A binder for this site on an HK97 gp10 family phage protein faced two kinds of chemistry: an exposed strand edge with backbone hydrogen bonds to satisfy, and neighbouring helices that mix oily side chains with charged ones.

Target sequence: MIMVGIKITGIREIESNLNKIIKGTVEKEEKALLEAGELLKKEMQKEVNVSGKKQKHIRDDIKVSTVKEDEYGIKEISVGPGKETGWRAKFLEYGTSKMTAKPFMEKAYRNVKDQIKKKIEGVYKI

Starting minibinder: SPRYVPVEDDDAGFYVLNNLAKRGIPAFFKIYADGSMVIEVENDESARVAERLVERFRRMRAAQ

All structures and binding outcomes here were computed, and none was measured. Each trial modified the best design so far and was judged against it; only improvements were carried forward. Edited residues are the binder's, and the partners they touch are the target's.

The first trial, E40T, replaced a glutamate on the binder's third strand that formed a salt bridge with K7 but sat near the like-charged E76. With threonine introduced, the predicted interaction was essentially unaltered. T40 made no steady contact, so losing both an attraction and a repulsion may have evened out.

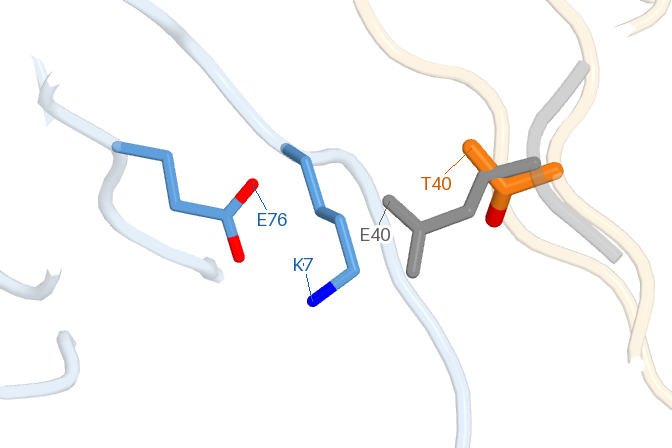
E40T beside target K7 and E76, with the old side chain gray, the new one orange and target residues blue. Dashes in these pictures mark polar contacts in a single prediction; a bond that most other predictions lack is treated as absent in the text.

F14Q replaced a ring on the first helix that packed against I6, E106 and Y109. It rendered the modelled binder less sticky. Glutamine reached only E106, probably leaving the hydrophobic surface of I6 and Y109 poorly covered.

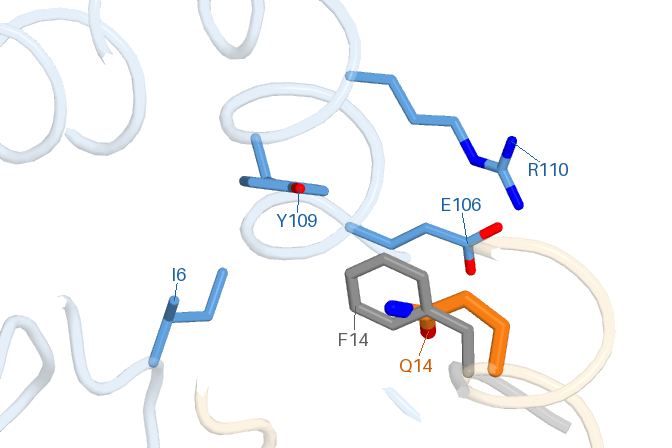
F14Q with target I6, E106, Y109 and R110.

D10E+F29L+S46A changed a first-helix aspartate paired with K113, a second-strand residue backbone-bonded to K7, and a second-helix serine with no steady contact. With these included, the binder was predicted to outbind the starting design, and all three were kept. The longer E10 bridged both R110 and K113, L29 added a backbone bond to G5, and A46 stayed clear. Either gain could have helped, but no edit was isolated.

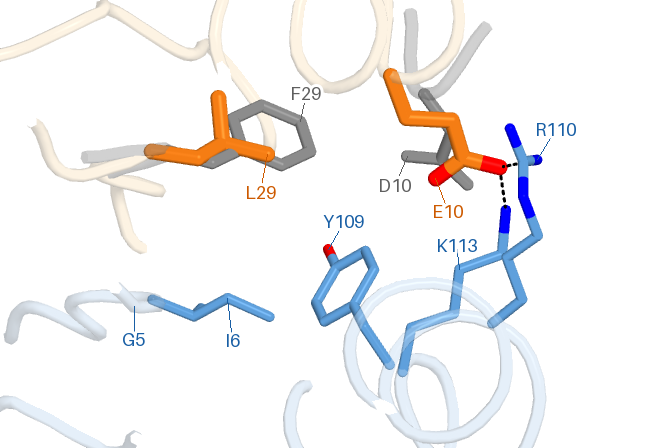
D10E+F29L with target G5, I6, Y109, R110 and K113.

E40I returned to the glutamate between K7 and E76. The modelled variant seemed a far weaker binder. Isoleucine still touched K7, without a salt bridge, and the binder's strand lost contacts with target M3 and S78. Since threonine had been tolerated, the likelier problem was a larger oily group among charges.

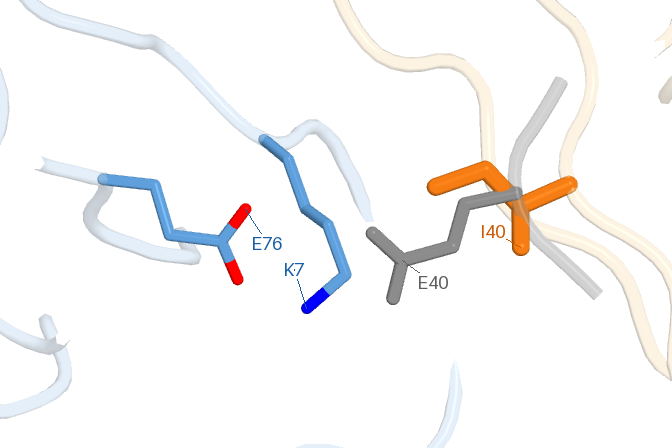
E40I with target K7 and E76.

A27Q altered a second-strand alanine whose backbone bonded to M3. Once it was introduced, the predicted interaction weakened sharply. Glutamine lost that bond and only grazed Y94, while binder F14 left target I6. A polar side chain may have unsettled this end of the strand pairing.

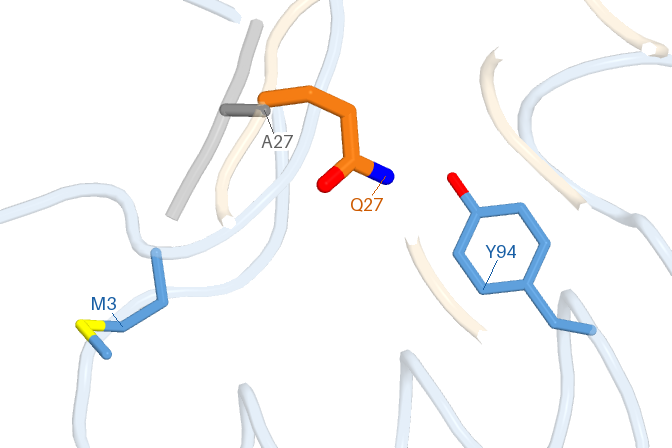
A27Q with target M3 and Y94.

A27L changed the same M3-bonded alanine. It made the binder stickier in the model and was carried forward. Leucine kept the M3 bond, added one to G5 and packed against V4, suggesting that hydrophobic contact steadied the paired strands.

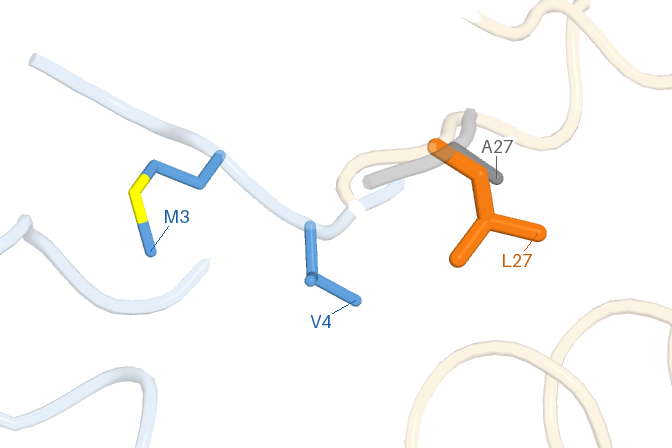
A27L with target M3 and V4.

E10K reversed the charge that bridged R110 and K113. With lysine present, the binder was expected to underperform the best design so far. Both salt bridges vanished and K10 lay against R110, probably turning attraction into repulsion.

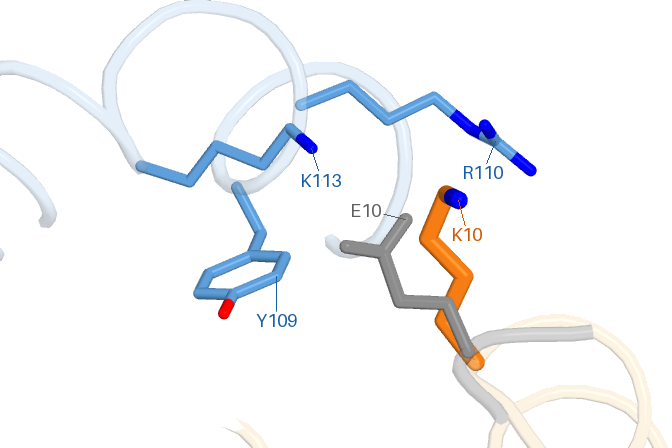
E10K with target Y109, R110 and K113.

A21R+L27F+K30V changed a first-helix alanine touching Y94, the leucine on V4, and a second-strand lysine paired with D70 and E76. The modelled variant appeared much weaker. R21 moved to K90 and P103, F27 lost the G5 bond, and V30 gave up both salt bridges. Their separate costs could not be told apart.

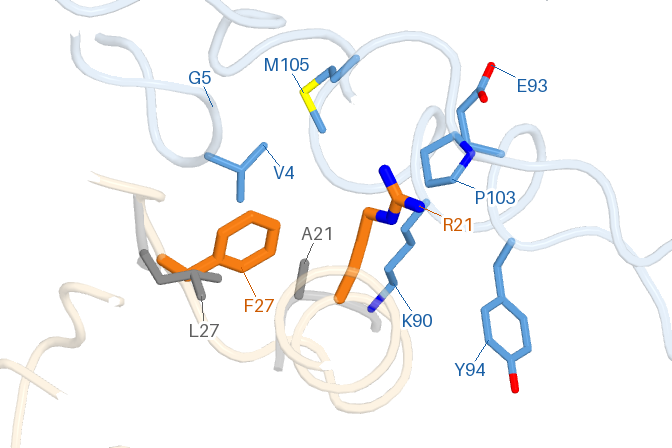
A21R+L27F with target V4, G5, K90, Y94 and P103.

D11G removed a first-helix aspartate that paired with R110 but lay close to E106. The predicted interaction persisted about as before. Glycine made no steady contact; as at position 40, attraction and repulsion may have roughly cancelled.

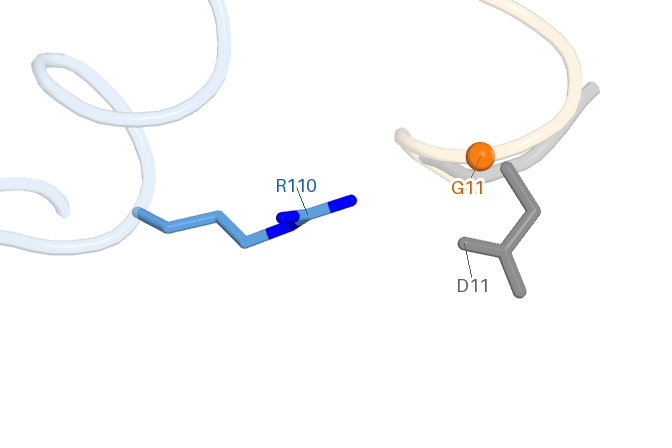
D11G with target R110.

N18Y+L27A+L29A replaced a first-helix asparagine touching Y94 and both leucines bonded to the target's strand. The set left the modelled binder no more or less sticky. Y18 still touched Y94, A27 lost steady contact, and A29 kept only its K7 bond. New hydrogen bonds from binder K22 to the backbone of target Y94 and G95 may have compensated.

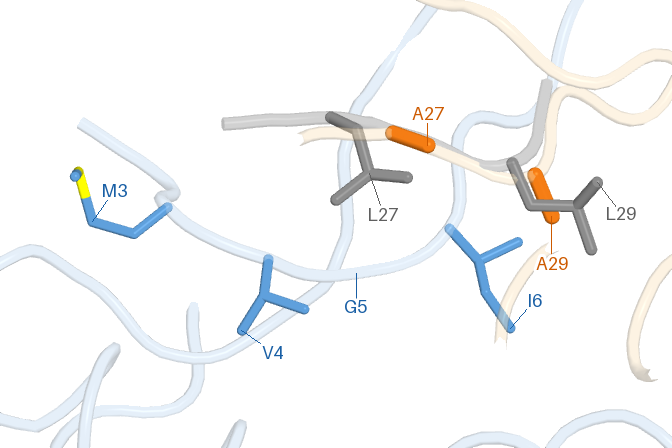
L27A+L29A with target M3, V4, G5 and I6.

Y4L+E10R+L27K replaced a first-strand tyrosine touching E71 and Y72, the glutamate bridging R110 and K113, and the leucine on V4. With these included, the binder was predicted to fall far behind the best design so far. No reliable bound arrangement emerged, so contacts could not explain the result, though the charge reversal at position 10 echoed E10K.

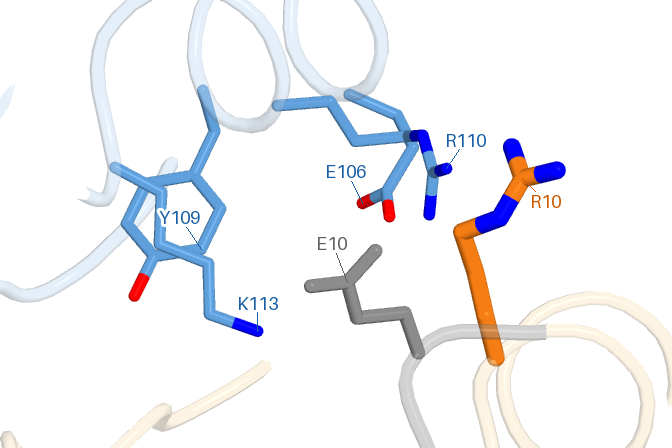
E10R with target E106, Y109, R110 and K113.

E10L+F14Y+E40L changed both glutamates, partners of R110, K113 and K7, and the ring over I6 and Y109. The modelled variant seemed a weaker binder. L10 touched Y109 and R110, and L40 touched K7, all without salt bridges, while Y14 swapped I6 and Y109 for Y94. Any of these could have contributed.

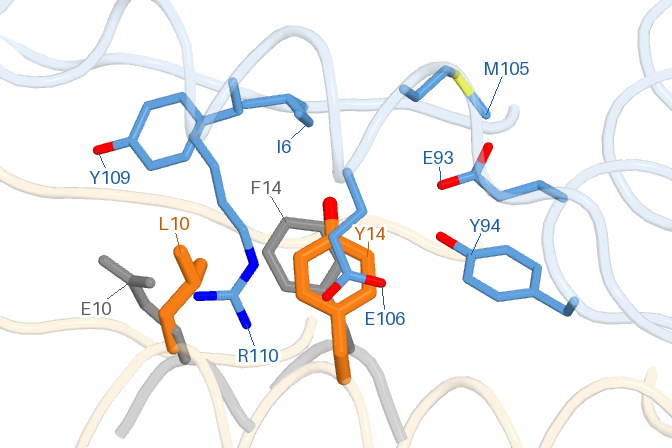
E10L+F14Y with target I6, Y94, E106, Y109 and R110.

A21Y+K22Q+K30I altered two first-helix residues touching Y94 and the lysine paired with D70 and E76. Once they were introduced, predicted binding held roughly level. Y21 packed against V4, F104 and M105, Q22 only brushed the region around T100, and I30 touched just K7. New hydrophobic packing perhaps offset the lost salt bridges.

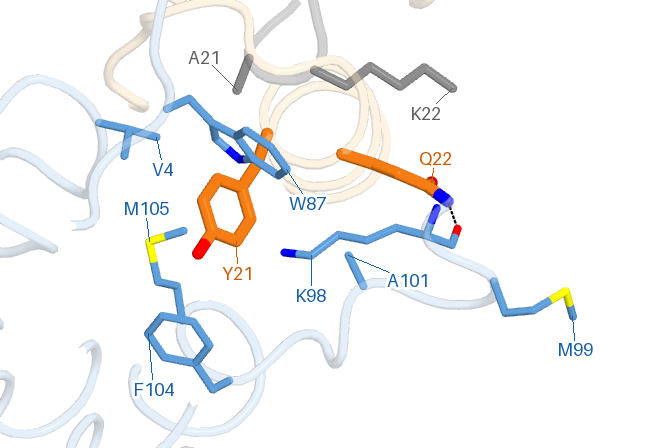
A21Y+K22Q with target V4, M99, A101, F104 and M105.

L29Y replaced the leucine backbone-bonded to G5 and K7. It rendered the modelled binder far less sticky. Tyrosine kept both bonds and reached Y109, but binder F14 lost target I6. Phenylalanine had occupied this position with that contact intact, so the added hydroxyl may have been hard to accommodate.

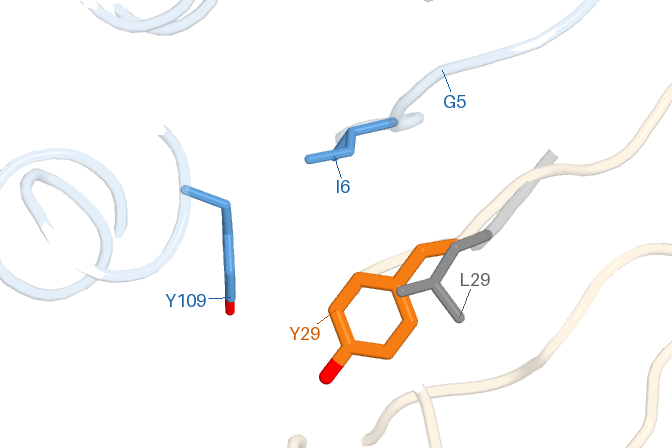
L29Y with target G5, I6 and Y109.

K22Y changed a lysine resting on Y94. With it included, the binder was expected to track the best design so far closely. Tyrosine touched K90 as well as Y94, apparently adding little at this rim of the interface.

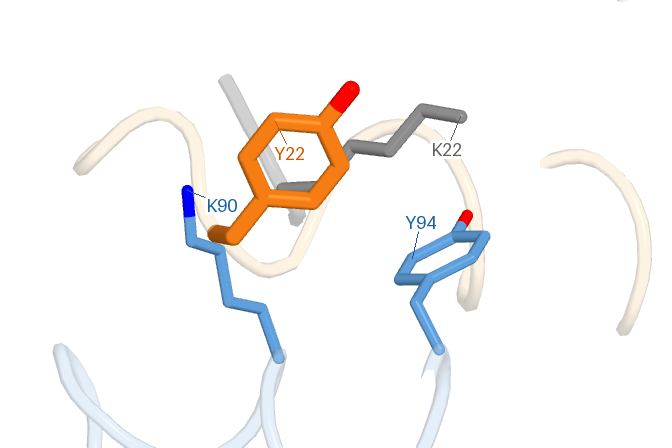
K22Y with target K90 and Y94.

A21S+F28V+E40K changed the alanine on Y94, a second-strand ring spanning I2 through G5, K7 and S78, and the glutamate paired with K7. The modelled variant appeared far weaker. S21 still touched Y94, V28 retained only K7, K40 paired with E71 instead, and binder L27 lost its bond to target M3. The lost aromatic coverage was a plausible cause, though not an isolated one.

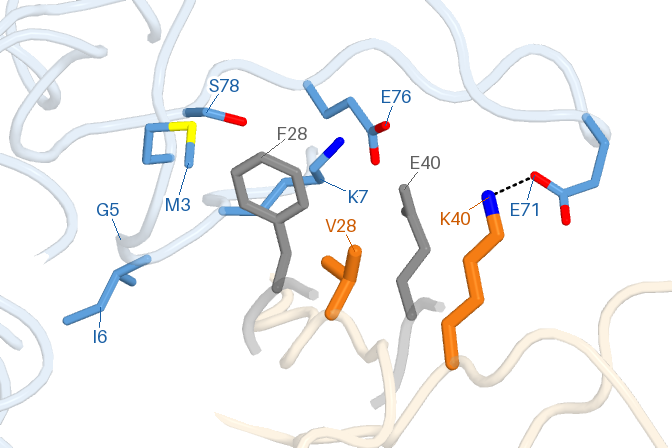
F28V+E40K with target M3, G5, K7, E71, E76 and S78.

The best design overall carried D10E+A27L+F29L+S46A. It was predicted to bind far better than the start, with a confidently modelled interface.

Final sequence: SPRYVPVEDEDAGFYVLNNLAKRGIPLFLKIYADGSMVIEVENDEAARVAERLVERFRRMRAAQ

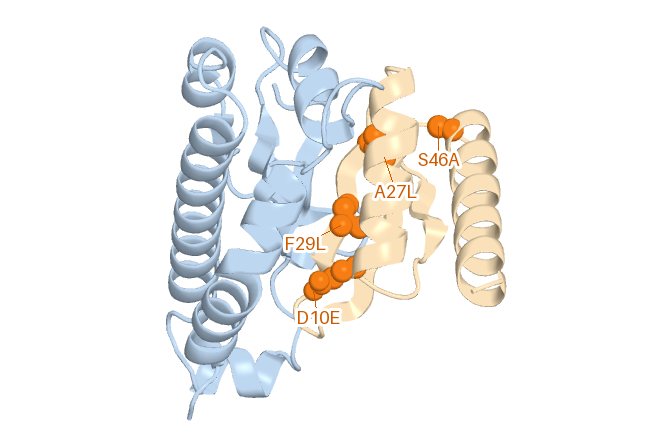
The final complex, with the target pale blue, the binder pale orange and side chains changed from the start as orange spheres.

The predictions favored a binder whose positions 27, 29 and 31 paired their backbones with the target's strand from M3 to T9. They favored leucine at 27 against target V4, phenylalanine at 14 over target I6 and Y109, and glutamate at 10 facing target R110 and K113. Leucine at 29 and the broadly packed phenylalanine at 28 belonged to the best design, although neither preference was isolated. Binder positions 11 and 22 tolerated substitution, and 40 accepted glutamate or threonine.

The predictions disfavored positive charge at 10, glutamine at 14 or 27, tyrosine at 29 and large oily residues at 40. An added contact did not by itself improve predicted binding: the favored design kept the strand pairing and the neighbouring hydrophobic packing intact together.